Engineer: The target is the SPOR domain-containing protein from Ligilactobacillus salivarius: MESVYIVQMTFSGVKNYVVGVFENLEDAEKVATDKMSKVTNDYYWVDGIPGTKFLVENAKEKIQVMLTVKKYLVNNK

The starting nanobody is: QLQLVESGGGLVQAGGSMRLSCAASRNVNRFSYGWHRQAPGKQRELVAKIFVIFAYEADSVKGRFTISRDNTKNTVYLQMNSLKVEDTAVYYCAANDVRRKHDYWGQGTQVTVSS

Computed backbone of the complex, before any changes:
């Protein structure tokens, strides 16, 4: 295995922590949506910047809760 | 319905610094904002992009250019350091409605780097 997907959760752009590390994208996305669904049922996926997928709450003024899914290469060879 | 106005361009010597500003007519939280540039006879290329607090800078400018956002002023900045003659281009501010995949563009501002 040469890469993993890391899911992180961000609150108000200040608190950030790792939710999990996964071998494939589908598992990472499932865990991210499960996590978000405990906060809101009104959310969507976006590619906000190159290289990162974002799961964001549907907010009127300010996005306060989001999850990111980003691929990392395992540097051990 | 979203208007973008660039400012801060001009003439600068190689090795110098310059900050571009992009004022948006309203604060749209779900939009990504970015800077593209187009040199004469070349295709427009993405330079930097910001979504919420997450930033991206293209490899050709990484370490020299920094994108940032001031939500209180509805303004996105591009800080350009260690400028090279190759950075000479018209710089365009762009906003993208990431949900609808729709782009808004400013009129562009010229940056000229002299040796």
């Amino acid at each position: 295995m040469e890469s993993v997907y890391i899911v992180q959760m961000t609150f108000s752009g200040v608190k950030n922590y790792v939710v999990g590390v996964f071998e494939n994208l589908e598992d990472a996305e499932k865990v991210a949506t499960d996590k978000m669904s405990k906060v809101t049922n009104d959310y969507y996926w976006v590619d906000g910047i190159p290289g990162t997928k974002f799961l964001v709450e549907n907010a009127k003024e300010k996005i306060q809760v989001m999850l990111t899914v980003k691929k990392y290469l395992v540097n051990n060879k | 319905q979203l208007q973008l106005v660039e400012s801060g361009g001009g003439l600068v010597q190689a090795g110098g610094s310059m900050r571009l500003s992009c004022a948006a007519s309203r604060n749209v939280n779900r939009f990504s904002y970015g800077w593209h540039r187009q040199a004469p006879g070349k295709q427009r290329e993405l330079v930097a992009k910001i979504f919420v607090i997450f930033a991206y800078e293209a490899d050709s400018v990484k370490g020299r250019f920094t994108i940032s956002r001031d939500n209180t002023k509805n303004t996105v900045y591009l800080q350009m350091n260690s400028l090279k003659v190759e950075d000479t281009a018209v710089y365009y501010c762009a906003a993208n409605d990431v949900r609808r995949k729709h782009d808004y563009w400013g009129q562009g501002t010229q940056v000229t780097v002299s040796s």

Analyst: All structures and binding effects here are computed, and none has been measured experimentally.

Engineer: Numbering each chain sequentially, the first trial is Phe31Tyr in the binder's CDR1, where Phe31 has no stable target contact. What happens?

Analyst: Predicted binding is about the same, so the starting design remains the reference. Tyr31 makes no lasting contact either, which suggests the added hydroxyl finds no partner.

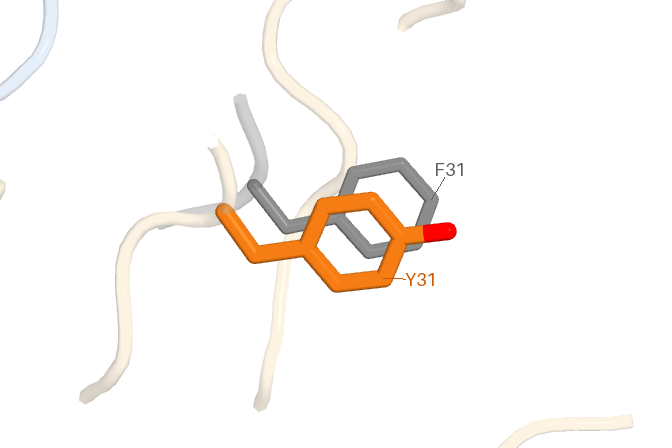
Phe31Tyr, with no target residue near enough to draw; close-ups show old side chains in gray, new ones in orange and target residues in blue. Dashes in these pictures mark polar contacts in a single prediction; the text goes by what most predictions agree on, which may be fewer bonds.

Engineer: What about Ser32Ile, Phe54Tyr and Val98Thr? Ser32 grazes target Gly48, binder Phe54 lies against target Phe54, Met66 and Thr68, and Val98 touches target Val46.

Analyst: Together they give a predicted gain and become the reference. Ile32 rests on Gly48, Tyr54 keeps the same partners, and Thr98 holds Val46 while hydrogen-bonding to target Tyr44. Among other shifts, binder Lys49 gains a hydrogen bond to the Gly48 backbone. Closer packing and added hydrogen bonds may explain it, but no single mutation can take the credit.

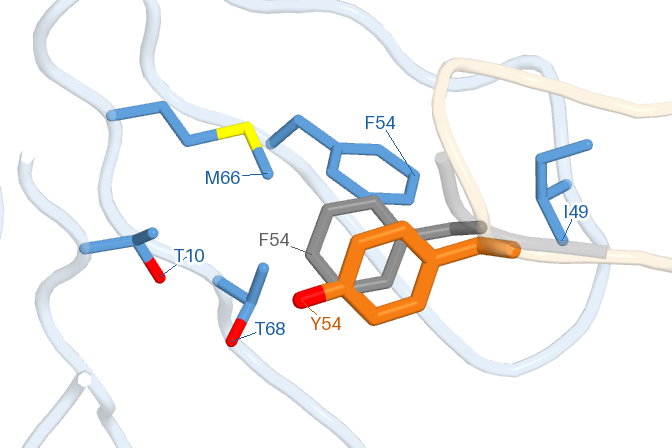
Phe54Tyr with target Phe54, Met66 and Thr68.

Engineer: Next come Asn29Val and Tyr54Ile. Asn29 touches target Lys62 and Ile63 and hydrogen-bonds to the latter's backbone, while Tyr54 meets target Phe54, Met66 and Thr68.

Analyst: This design is less likely to bind, by the model, and is set aside. Val29 keeps only its packing on Ile63, and Ile54 reaches only target Phe54. The missing hydrogen bond may matter, though the two effects can't be separated.

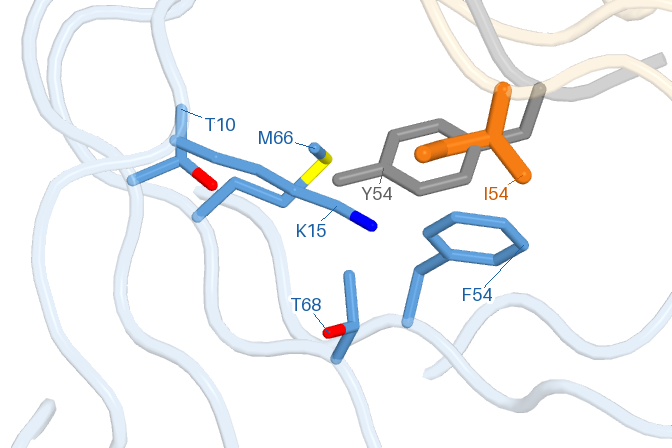
Tyr54Ile with target Phe54, Met66 and Thr68.

Engineer: And Lys49Tyr, in CDR2? The lysine hydrogen-bonds to the target's Gly48 backbone and lies along its Ile49 and Pro50.

Analyst: That is expected to hurt, so Lys49 stays. Tyrosine preserves the packing but loses the hydrogen bond. A flexible lysine probably reaches this loop's backbone more easily than a rigid ring does.

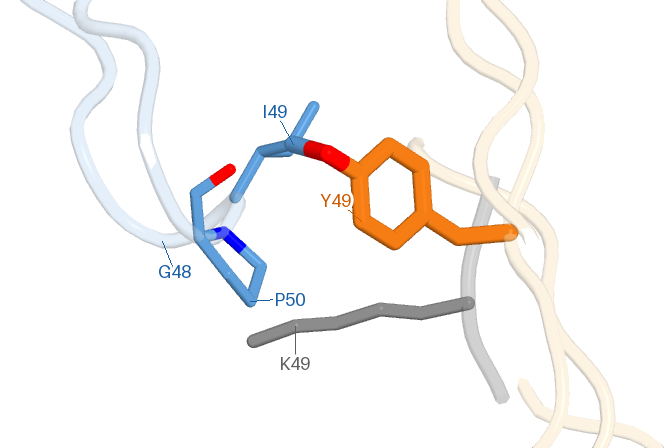
Lys49Tyr beside target Gly48, Ile49 and Pro50.

Engineer: How does Val52Phe fare? In the reference, this CDR2 valine has no persistent target contact.

Analyst: It makes the nanobody more likely to bind, by the model, and is carried forward. Phe52 reaches target Ile63 and Met66. Covering those hydrophobic side chains apparently outweighs the contacts lost elsewhere, including binder Tyr54's with Met66.

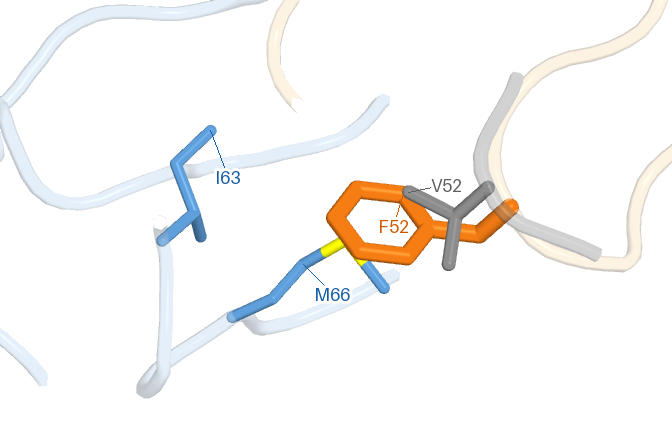
Val52Phe beside target Ile63 and Met66.

Engineer: Arg100Thr and Asp103Trp change two CDR3 residues, neither in steady contact with the target. What follows?

Analyst: The pair is expected to help, and both join the reference. Neither new residue settles against the target, so the contacts don't explain the result.

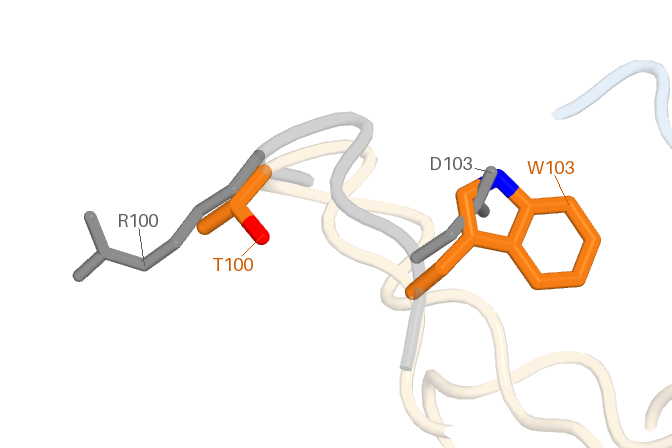
Arg100Thr and Asp103Trp, with no target residue near enough to draw.

Engineer: Now take Ile50Val, Tyr56Leu and Thr98Met. Ile50 brushes target Ile49, Tyr56 rests on target Pro50, and Thr98 touches target Val46 and hydrogen-bonds to target Tyr44.

Analyst: The predicted loss is large, and the reference stands. The new side chains keep those packing partners, but Met98 loses the Tyr44 bond, even as CDR1 gains contacts with target Glu61 and Lys62. Removing the threonine hydroxyl is a plausible cause, as is taking the aromatic ring off Pro50.

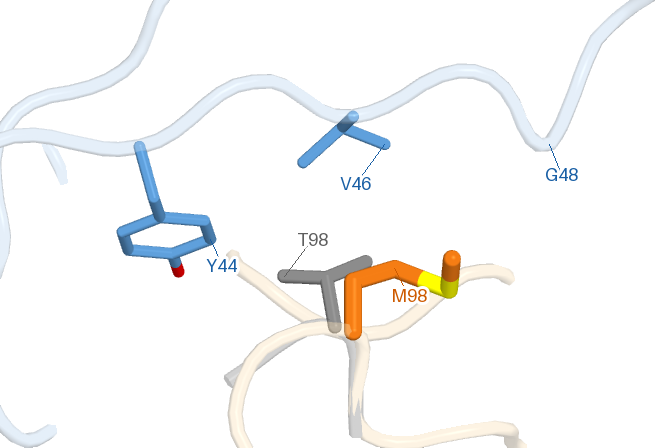
Thr98Met with target Tyr44, Val46 and Gly48.

Engineer: What does Arg99Gln do? This CDR3 arginine leans on target Tyr44.

Analyst: By the model, binding is about as likely as before, and Arg99 stays. Glutamine keeps the Tyr44 contact and adds a hydrogen bond to target Asn58. That bond may only repay the cost of displacing water.

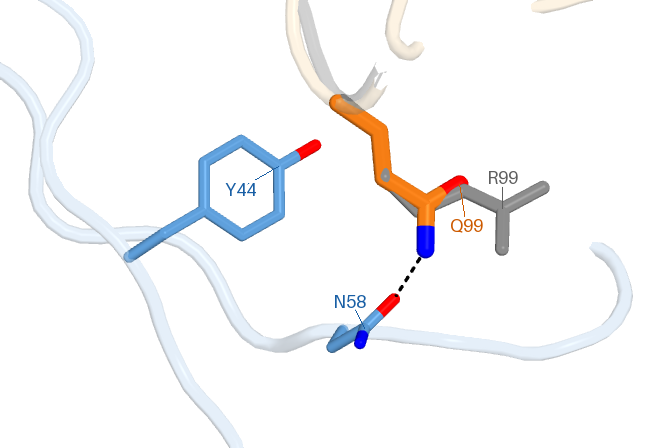
Arg99Gln with target Tyr44 and Asn58.

Engineer: Suppose Asn29Gln, Tyr54His and Thr98Ala come together. Asn29 engages target Lys62 and Ile63, Tyr54 touches target Phe54 and Thr68, and Thr98 meets target Tyr44 and Val46.

Analyst: They are expected to hurt and aren't kept. Gln29 retains its contacts and adds a backbone-to-backbone hydrogen bond with target Glu61. His54 loses Thr68, and Ala98 still touches Val46 but cannot bond to Tyr44. That missing bond is again a suspect, though it isn't isolated.

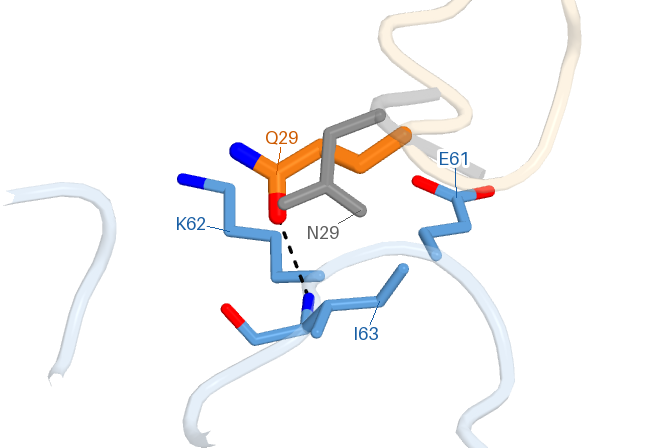
Asn29Gln beside target Glu61, Lys62 and Ile63.

Engineer: What of Arg30Leu, Lys49His and Tyr54Ile? Arg30 touches target Ile63, Lys49 holds target Gly48 and Ile49, and Tyr54 sits against target Phe54 and Thr68.

Analyst: The design is far less likely to bind, by the model, so the reference holds. Leu30 touches target Glu61 and Ile63, His49 keeps the lysine's contacts, and Ile54 loses Thr68. Binder Asn29, though unchanged, loses both its packing and its hydrogen bond, so a disturbed CDR1 may contribute.

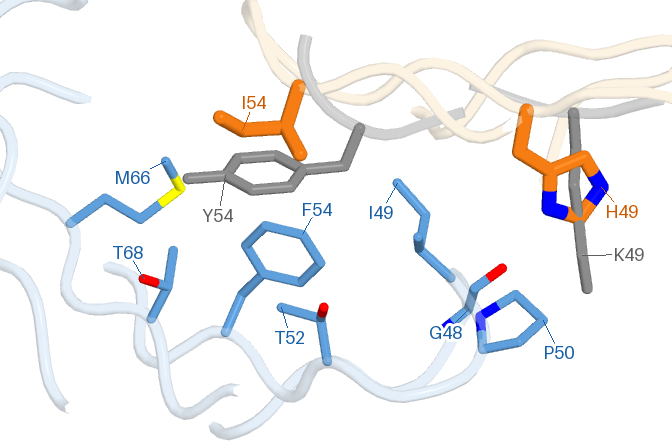
Tyr54Ile and Lys49His with target Gly48, Ile49, Phe54 and Thr68.

Engineer: Another trial combines Asn29Glu, Tyr54Asp and Arg99Trp. On the target, Asn29 meets Lys62 and Ile63, Tyr54 meets Phe54 and Thr68, and Arg99 meets Tyr44.

Analyst: There is no clear predicted gain or loss, and none is adopted. Glu29 bonds to the backbones of target Glu61 and Ile63, Asp54 trades Thr68 for a salt bridge with target Lys70, and Trp99 adds target Asn58. The cost of stripping water from the new charges may offset these contacts.

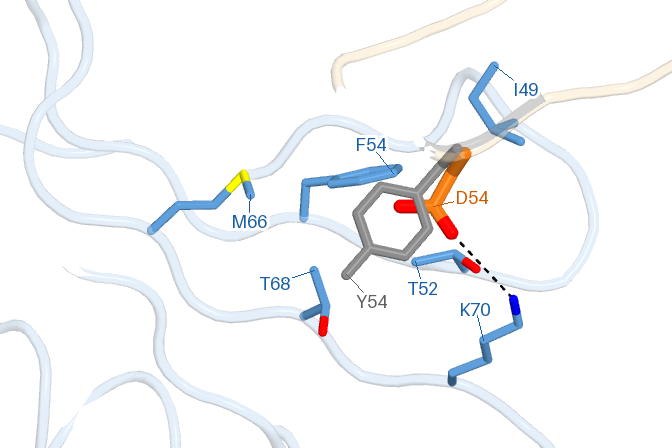
Tyr54Asp with target Phe54, Thr68 and Lys70.

Engineer: And Tyr54Trp alone, replacing the ring that touches target Phe54 and Thr68?

Analyst: Predicted binding hardly moves, so tyrosine stays. Tryptophan keeps both partners and adds target Met66. Binder Phe52 already touches that methionine, perhaps leaving little to gain.

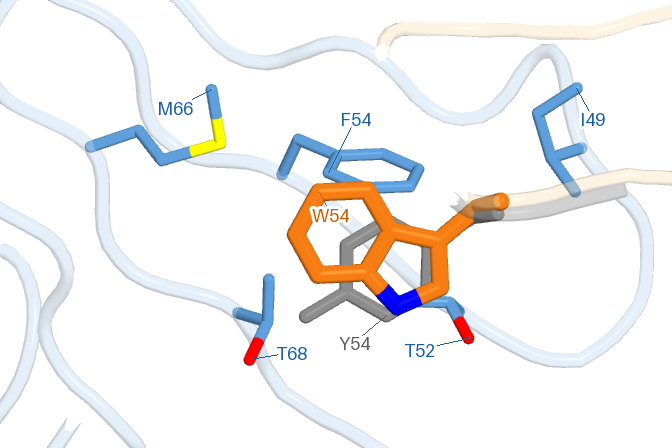
Tyr54Trp with target Phe54, Met66 and Thr68.

Engineer: How about Phe52Met, where the ring lies on target Ile63 and Met66?

Analyst: It is expected neither to help nor to hurt, and Phe52 remains. Methionine reaches the same two residues, which suggests that hydrophobic reach matters more here than aromaticity.

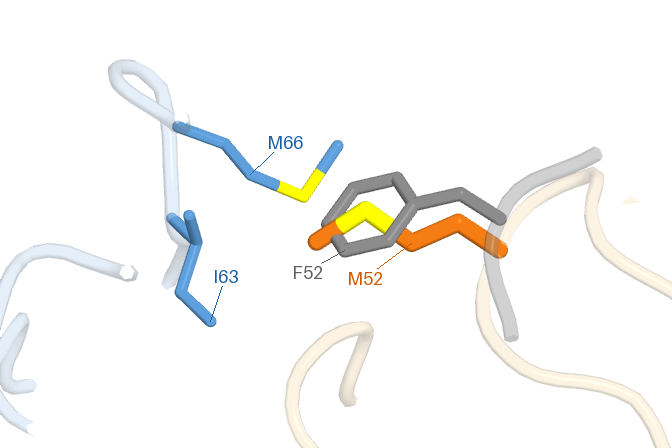
Phe52Met beside target Ile63 and Met66.

Engineer: Consider Asn29Asp, Tyr56Val and Thr98Tyr. Asn29 contacts target Lys62 and Ile63, Tyr56 covers target Pro50, and Thr98 engages target Tyr44 and Val46.

Analyst: They bring a large predicted loss and are dropped. Asp29 adds target Glu61, and Val56 still touches Pro50. Tyr98 spreads onto target Asp47 and Gly48, hydrogen-bonding to Asp47 instead of Tyr44. As in the earlier trial changing binder positions 56 and 98, new contacts seem unable to replace what the original side chains provide.

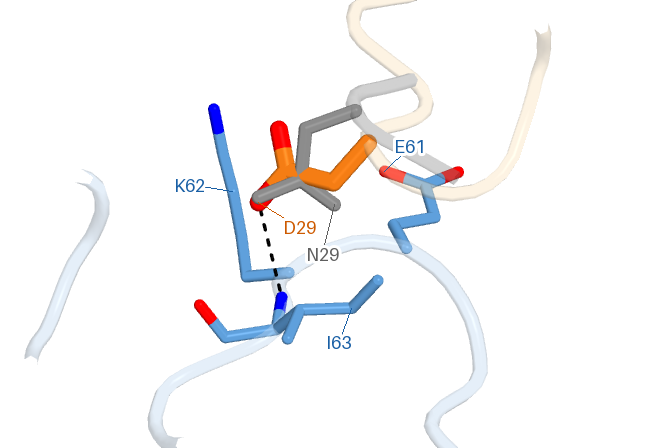
Asn29Asp beside target Glu61, Lys62 and Ile63.

Engineer: What happens with Ile32Phe and Phe51Met? Ile32 sits on target Gly48, and Phe51 nestles among target Val46, Ile49, Phe54 and Val56.

Analyst: These are expected to hurt badly, leaving the reference unchanged. Phe32 extends to target Ile49 and Phe54, while Met51 touches only target Phe54 and Met66. Withdrawing the ring from that hydrophobic cluster may be costly, or the bulkier Phe32 may crowd its neighbors.

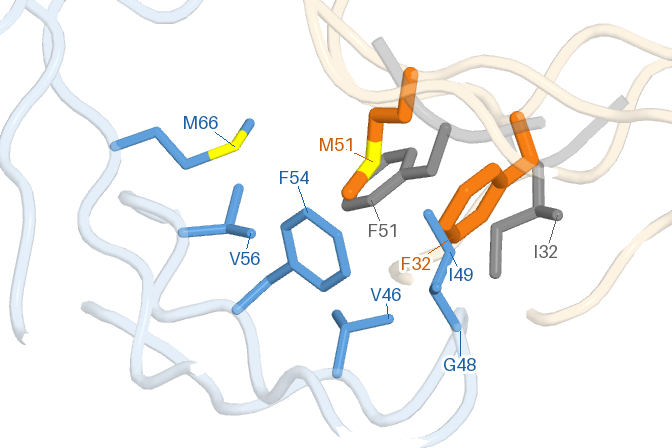
Phe51Met and Ile32Phe with target Val46, Gly48, Ile49, Phe54, Val56 and Met66.

Engineer: And Tyr54His by itself, where tyrosine contacts target Phe54 and Thr68?

Analyst: Binding is about equally likely, by the model, and Tyr54 is retained. Histidine touches only target Phe54, so the Thr68 contact looks dispensable. The earlier predicted loss involving His54 therefore probably depends on the accompanying mutations.

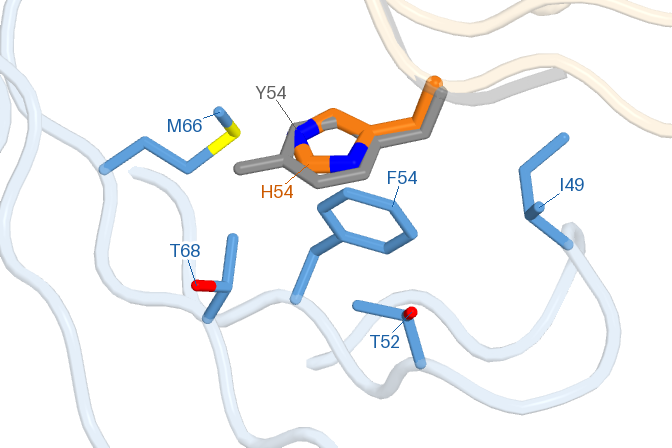
Tyr54His with target Phe54, Met66 and Thr68.

Engineer: Which design comes out best overall?

Analyst: The one carrying Ser32Ile, Val52Phe, Phe54Tyr, Val98Thr, Arg100Thr and Asp103Trp. By the model, it is far more likely to bind than the start, and its interface is predicted with confidence. Its sequence is: QLQLVESGGGLVQAGGSMRLSCAASRNVNRFIYGWHRQAPGKQRELVAKIFFIYAYEADSVKGRFTISRDNTKNTVYLQMNSLKVEDTAVYYCAANDTRTKHWYWGQGTQVTVSS

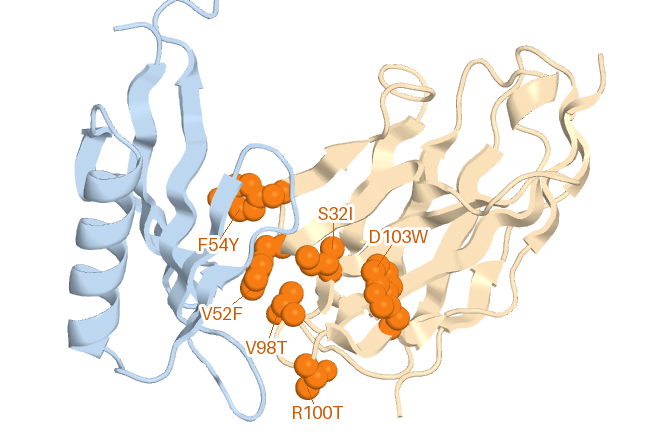
The final complex, with the target pale blue, the binder pale orange and side chains that differ from the start as orange spheres.

Engineer: So what does this target want from a binder?

Analyst: The predictions favor a hydrophobic center flanked by hydrogen bonds. Binder Phe51 sits among target Val46, Ile49, Phe54 and Val56, while phenylalanine or methionine at binder position 52 covers target Ile63 and Met66. Binder Ile32 and Tyr56 rest on the target loop at Gly48 and Pro50.

Around that center, they favor binder Lys49 bonding to the target's Gly48 backbone, a polar residue at 29 bonding to its Ile63 backbone, and the small, hydroxyl-bearing Thr98 bonding to its Tyr44. Binder position 54 tolerates tyrosine, tryptophan or histidine, and 99 takes arginine or glutamine. Binder Thr100 and Trp103 are favored as a pair, for reasons the contacts don't reveal.

The predictions argue against tyrosine at binder position 49 and a return to valine at 52. With less certainty, because the mutations come in groups, they also discourage isoleucine at 54, replacing Tyr56 and Thr98, or enlarging Ile32 while removing Phe51's ring. Extra contacts alone, such as those with target Glu61, don't ensure a predicted gain.